# Interface mutations in a minibinder against the amidase AmpD

A histidine, lying in a helix with an arginine nearby, marked the site on the target, the 1,6-anhydro-N-acetylmuramyl-L-alanine amidase AmpD from Pseudomonadota. Binding was never measured; all structures and outcomes were computed predictions.

Target sequence: MKLDRSSQLINGIQQISSPNFDNRPSGMEPEVIIIHAISLPPGIYGGNYIESLFCNTLDHQAHEYFAHLEGLKVSSHLLIRRDGSVVQFVPLDKRAWHAGVSQCLGRDRVNDFSIGIELVGCDEDQFEEDQYESLSMLIELLLQEYPKIDRSRIFGHSEIAPGRKTDPGPKFDWSRVR

Starting binder, 78 residues: QLSPEEEEALRELEELARELYELVEEAGEEGLSSAQKREIAVRHAEILRRGSSAGFYRRARRYRILVYEALREDEQDF

Here is the predicted structure of the unmutated complex.
């Protein structure tokens, strides 16, 4: 993995361009990493529903849960699938829409200064070793490329949105990233 | 048909929407405070977790739209 600094795209991983991003506030750089977990439908892995959600192409009639997602405009920078394969949706210097109403290090609007990484998973399952290996490689790359990030600045969605979000959940092994 | 708990959750969503409307009117040009946004987001999420049927999701969707518009689009998540 190597960052193309002009495009802010990572070479050697799949690229799926999401329209769900905008500019960070002027002068703002990535300062924190937010770890998420996602499965669509909940608890079910497979298909490309996550990619479709992030690209506004989800068939909301494909499953009864998807009716709730109609009109939702969300994205993450990166997704790590169960086999450890990585997808990038948003250039790292752009603002992805992943954190929601949030606070981190006493600051609101965590999307403005964060990189969002989704792991395919749920609260009930362990994450795969291949996912942790890919995540470790991504974190090393991000630490090298964004000087404001360090291992004390890696948080779960549950930590920045307590009471509202639970991901990456109780089975995520924080010793693998901190 | 919706379960009794799902019917109650929908009534609570409707009440949340009324409270949100009043809060937005009171806030005026400045909009909601960060603390108000966090409280509303937590309450909305707590209520949504009480239902799981397709019928519930369809009826809850309009309240999700109202809440997200009041909290701004760039503050959405999944």
């Amino acid at each position: 993995m190597k960052l193309d600094r002009s495009s802010q795209l990572i070479n050697g991983i799949q690229q799926i361009s999401s329209p769900n991003f905008d500019n960070r506030p002027s002068g703002m750089e990535p300062e924190v990493i937010i770890i998420h977990a996602i499965s669509l439908p909940p608890g079910i892995y497979g298909g490309n529903y996550i990619e479709s959600l992030f690209c506004n192409t989800l068939d909301h009639q494909a499953h009864e849960y998807f009716a709730h997602l109609e009109g939702l405009k969300v994205s993450s920078h990166l997704l790590i699938r169960r086999d450890g394969s990585v997808v990038q949706f948003v250039p790292l210097d752009k603002r992805a829409w992943h954190a929601g109403v949030s606070q981190c290090l006493g600051r609101d609007r965590v999307n403005d200064f964060s990189i969002g990484i989704e792991l395919v998973g749920c609260d009930e399952d362990q994450f795969e070793e291949d996912q942790y290996e890919s995540l470790s490689m991504l974190i090393e790359l991000l630490l090298q490329e964004y000087p404001k990030i360090d291992r004390s600045r890696i948080f779960g969605h549950s930590e920045i949105a307590p009471g509202r979000k639970t991901d990456p959940g109780p089975k995520f092994d924080w010793s693998r990233v901190r | 048909q919706l379960s009794p708990e799902e019917e109650e959750a929908l009534r609570e969503l409707e009440e949340l929407a009324r409270e949100l409307y009043e809060l937005v009117e009171e806030a005026g040009e400045e909009g909601l405070s960060s603390a108000q946004k966090r409280e509303i987001a937590v309450r909305h999420a707590e209520i949504l977790r009480r239902g799981s049927s397709a019928g519930f999701y369809r009826r809850a969707r309009r309240y999700r739209i109202l809440v997200y518009e009041a909290l701004r689009e760039d503050e959405q998540d999944f």

That histidine, target H157, met the binder's C-terminal loop, while the binder's second and third helices covered adjoining surface. Below, target residues are labelled as such, and all others belong to the binder. Each mutant was compared with the baseline, the best design up to that point.

## 1. V42L/L48K/A54P

Predicted engagement of the target by V42L/L48K/A54P persisted essentially unchanged, and the starting design remained the baseline. In helix 2, L42 kept valine's contact with target G163 and also reached target R164, while K48 added a hydrogen bond to the existing contact with target H68. In helix 3, P54 lay against target E64, as alanine had. The added contacts brought no net benefit.

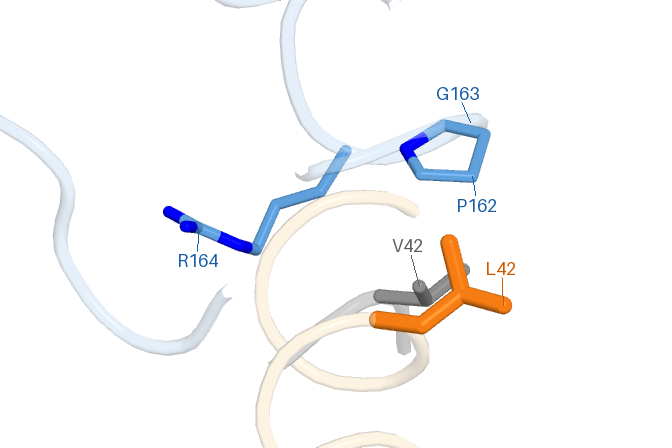
V42L beside target P162, G163 and R164, with the old side chain gray, the new one orange and target residues blue. In every panel, a dashed line is a polar contact in that particular model; a bond that most other predictions lack is treated as absent in the text.

## 2. E73P

The binding outlook for E73P was likely negative, and the mutation was dropped. Neither residue at this loop position touched the target consistently. Elsewhere, R61 lost its hydrogen bond to the backbone of target E70, and Q76 left target L72. Proline restricts the backbone and may have shifted the loop in this background.

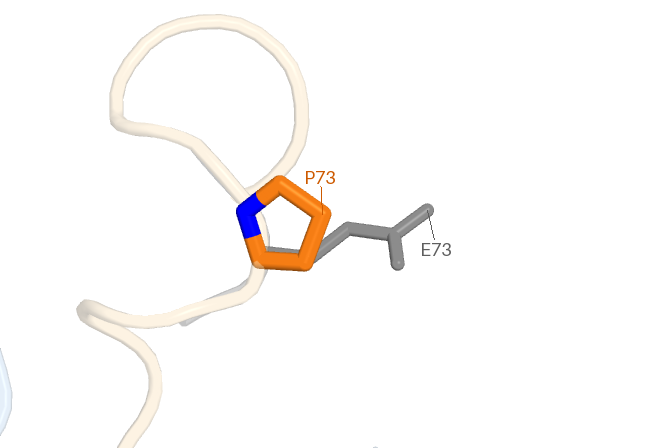
E73P, with no target residue near enough to be drawn.

## 3. Q76E/F78P

With Q76E/F78P in place, the binder was predicted to underperform the baseline, which was retained. Q76 had touched target L72 and hydrogen-bonded to the target backbone at K73 and G100; E76 only grazed the surface. The terminal F78 had nestled among target I38, L40, L53, Y65, L69 and L72, whereas proline met target V74 and H98. Vacating that hydrophobic pocket was a plausible cost, although the two mutations were not separated.

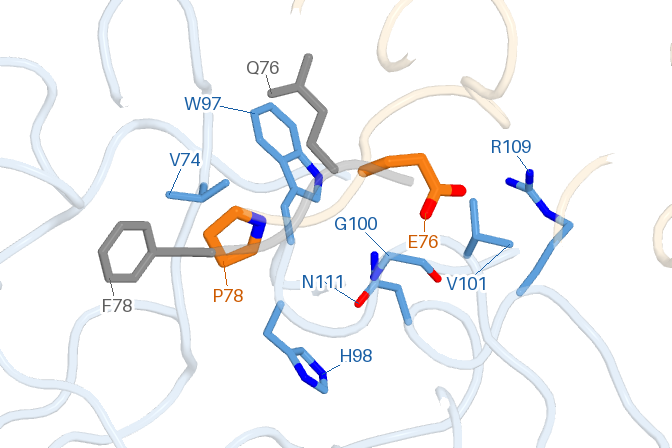
Q76E/F78P with target residues including V74, W97, H98 and G100.

## 4. L71F/E73P/F78Y

Modelled engagement by L71F/E73P/F78Y intensified, and this triple loop mutant became the baseline. F71 rested on target V101 like the leucine before it, and P73 made no lasting contact. Y78 preserved phenylalanine's pocket contacts and added hydrogen bonds to target Y65 and the backbone of target S39. Its hydroxyl thus offered a reasonable explanation, but this mutant alone could not assign the credit. E73P, unfavorable by itself, was carried forward with the others.

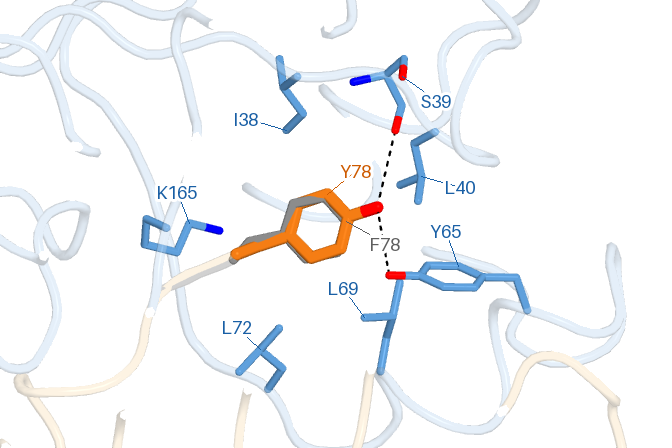
F78Y among target I38, S39, L40, Y65, L69, L72 and K165.

## 5. D77W

The computed binding outlook for D77W was strongly negative, so aspartate stayed. In the terminal loop, D77 had fitted against target A99, G100 and H157, with a hydrogen bond to that histidine and a salt bridge to target R164. Tryptophan leaned on target G100 and R164 but made neither polar interaction. A bulky, neutral ring appeared poorly suited to this polar spot.

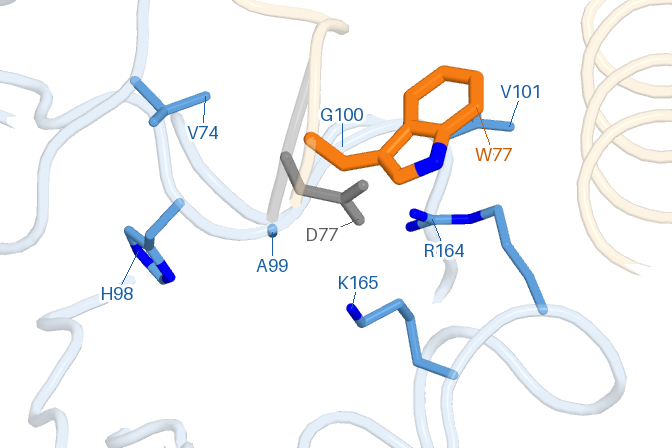
D77W with target residues including A99, G100 and R164.

## 6. Q76T/D77E

Carrying Q76T/D77E, the binder fell far below the baseline in the prediction, and neither loop mutation was kept. T76 traded glutamine's contact with target L72 for hydrogen bonds to the target backbone at K73 and G100. E77 retained the bonds to target H157 and R164 but lost contact with target A99, and D74 parted from target W97. Glutamate's extra methylene may have displaced the loop, though threonine could also have been responsible.

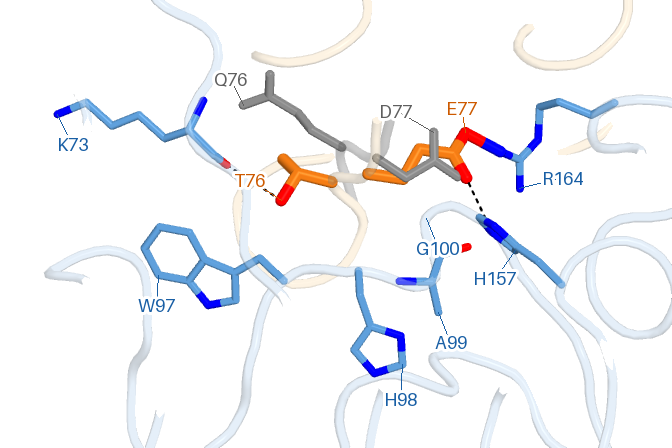
Q76T/D77E with target residues including K73, G100, H157 and R164.

## 7. Y57R

Engagement by Y57R was predicted to stay about level, and the baseline kept tyrosine. Both side chains lay against target Y65 and H68 from helix 3, suggesting that the long arginine could stand in for the ring.

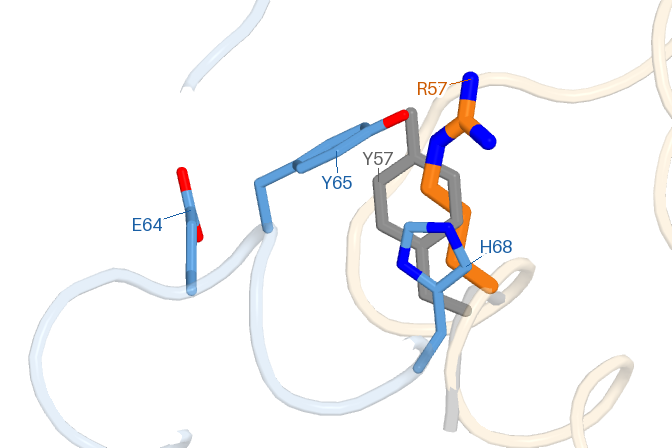
Y57R beside target E64, Y65 and H68.

## 8. D77L

For D77L, the predicted binding outlook was negative, and the baseline stood. Leucine touched only target V101, giving up aspartate's hydrogen bond to target H157 and salt bridge to target R164. The neighboring Y78 exchanged contact with target L69 for target V74. Without the carboxylate, the loop apparently settled differently.

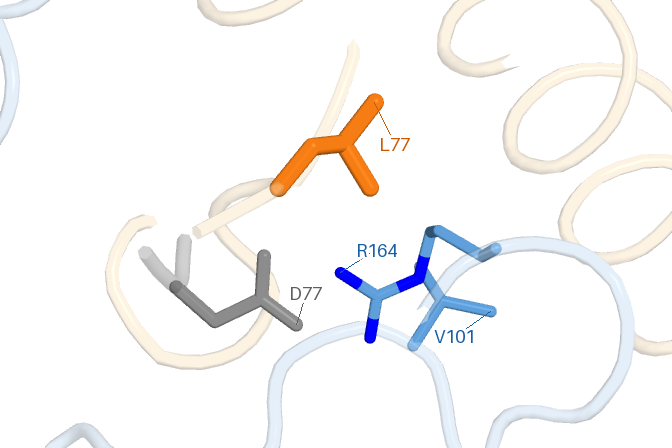
D77L near target V101 and R164, with the old binder superimposed on the new pose.

## 9. R49D

With R49D in helix 2, the modelled binder underperformed the baseline, and arginine was retained. R49 had hydrogen-bonded to the backbone of target G163 and R164, whereas aspartate, shorter and unable to donate such bonds, found no stable partner. D74 and E75 also lost their salt bridges to target R109, so the cost may have extended beyond the helix.

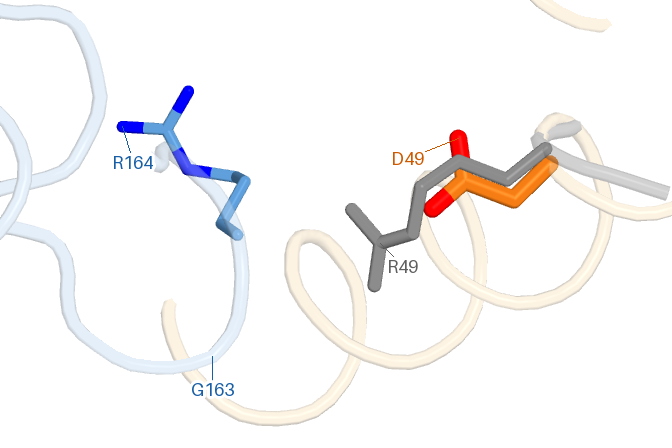
R49D beside target G163 and R164.

## 10. R72E

Predicted engagement by R72E strengthened, making it the new baseline. In the loop, R72 had held a positive charge close to target R95 and R109. Glutamate still touched target R109 but removed that pairing of like charges. It formed no salt bridge, so relief of repulsion was the likelier explanation, even though K37 now lay near target R109.

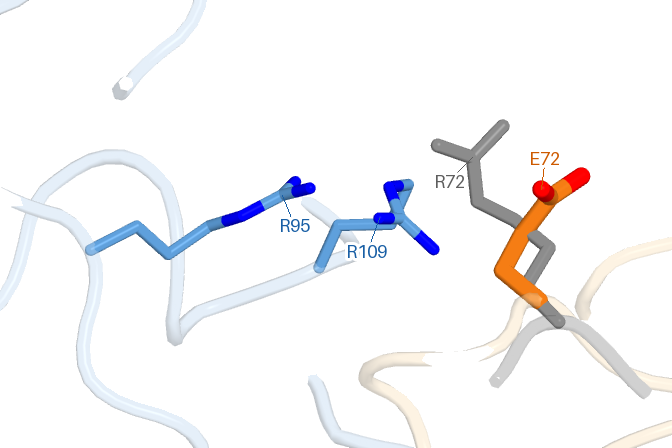
R72E beside target R95 and R109.

## 11. V42Q/E72R

The expected effect of V42Q/E72R on binding was negative, and the pair was set aside. Q42 in helix 2 touched target G163, as valine had, while R72 returned positive charge to the vicinity of target R95 and R109. Y78 also lost its hydrogen bond to the backbone of target S39. Renewed repulsion was consistent with the result of mutant 10.

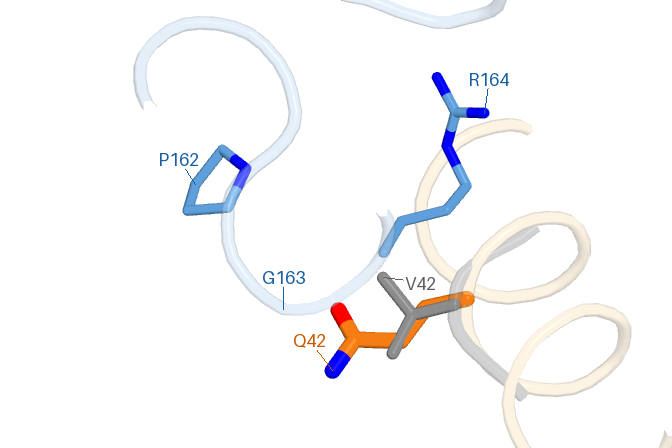
V42Q beside target P162, G163 and R164.

## 12. K37V/Y57F

With K37V/Y57F in place, the binder was computed to trail the baseline by a wide margin, and both mutations were discarded. V37 in helix 2 kept lysine's contact with target V101 while removing a positive charge near target R109. F57 in helix 3 still met target Y65 and H68. Elsewhere, S34 lost packing against target D108, and R64 against target H68. These modest changes did not explain so large a decline.

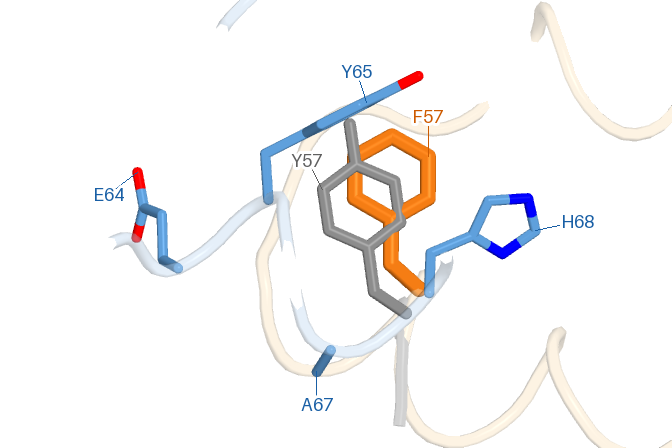
Y57F beside target E64, Y65, A67 and H68.

## 13. V42Q/E72R/Y78F

Modelled engagement by V42Q/E72R/Y78F waned sharply, leaving the baseline in place. Q42 still touched target G163, and R72 again faced target R95 and R109. F78 filled the hydrophobic pocket but could not hydrogen-bond to the backbone of target S39. Only Y78F distinguished this design from mutant 11, so the steeper decline suggested that the hydroxyl mattered. That particular bond could not be the whole reason, as mutant 11 had also lost it.

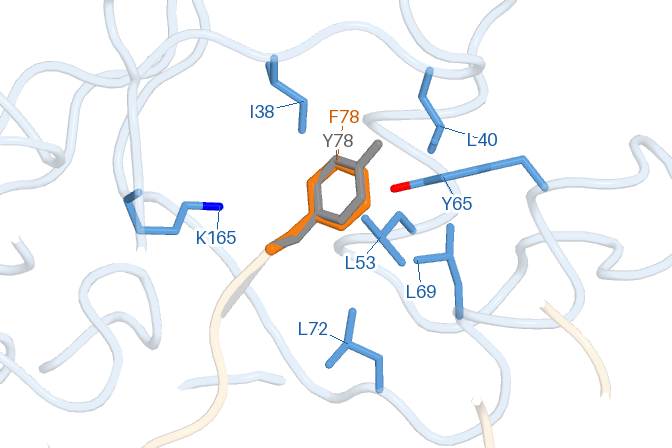
Y78F among target I38, L40, L53, Y65, L69, L72 and K165.

## 14. V42Q/A54P

The predicted binding outlook for V42Q/A54P was positive, and it became the baseline. Q42 in helix 2 and P54 in helix 3 kept their predecessors' contacts with target G163 and E64, respectively. Elsewhere, R61 and E75 gained hydrogen bonds to the target backbone at E70 and V101, while R64 lost packing against target H68. A subtle repositioning may have helped, but neither mutation was tested alone, and each had appeared in mutants that brought no gain.

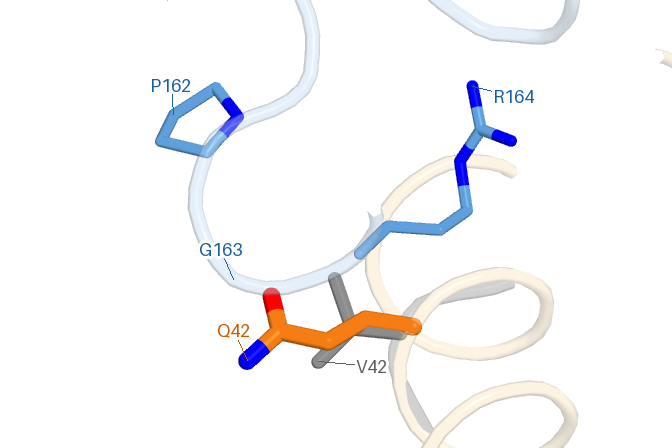
V42Q with target P162, G163 and R164.

## 15. D77Q

With D77Q in the loop, the binder was predicted to perform far worse than the baseline, which was kept. Glutamine hydrogen-bonded to target H157, R164 and the backbone of target G100, but its neutral amide could not replace aspartate's salt bridge. Y78 also lost its hydrogen bond to target Y65. Hydrogen bonding alone seemed a poor substitute for a short, charged side chain.

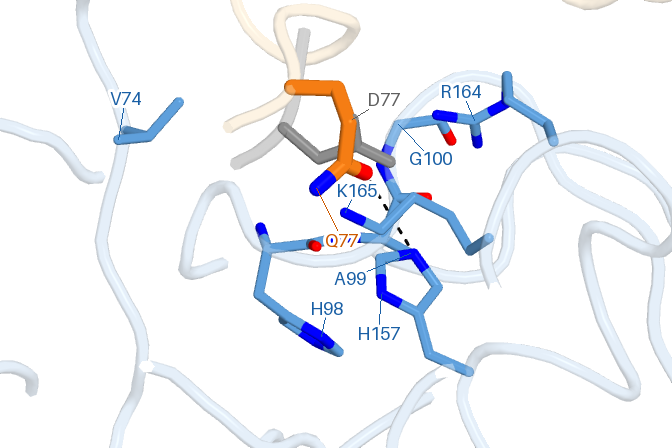
D77Q with target residues including G100, H157, R164 and K165.

## The final design and the target's preferences

The best design was mutant 14, which carried V42Q/A54P/L71F/R72E/E73P/F78Y. It was predicted to bind far better than the starting design, and its interface was modelled with confidence.

Final sequence: QLSPEEEEALRELEELARELYELVEEAGEEGLSSAQKREIAQRHAEILRRGSSPGFYRRARRYRILVYEAFEPDEQDY

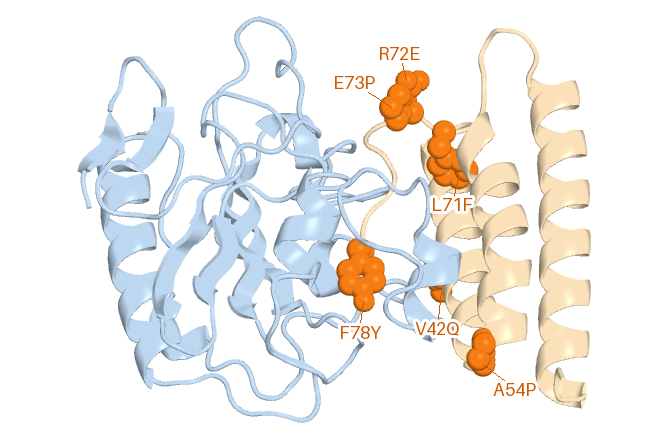
The final complex, with the target pale blue, the binder pale orange and side chains that differ from the start shown as orange spheres.

The predictions favored an interface anchored by the binder's last two residues. Position 77 called for aspartate, a short acid pairing with target H157 and R164. Position 78 was best served by tyrosine, with its ring in the hydrophobic pocket and its hydroxyl reaching target S39 and Y65. Acidic residues at 72, 74 and 75 suited the basic patch of target R95 and R109. From the helices, R49, R61 and R64 hydrogen-bonded to the target backbone, although only R49 was tested, and position 57 accepted tyrosine or arginine. Q42 with P54, and F71 with P73 and Y78, were supported as combinations.

The predictions disfavored bulky or neutral residues at 77, arginine at 72, aspartate at 49 and proline at 73 on its own, as well as the pairs Q76E/F78P, Q76T/D77E and K37V/Y57F.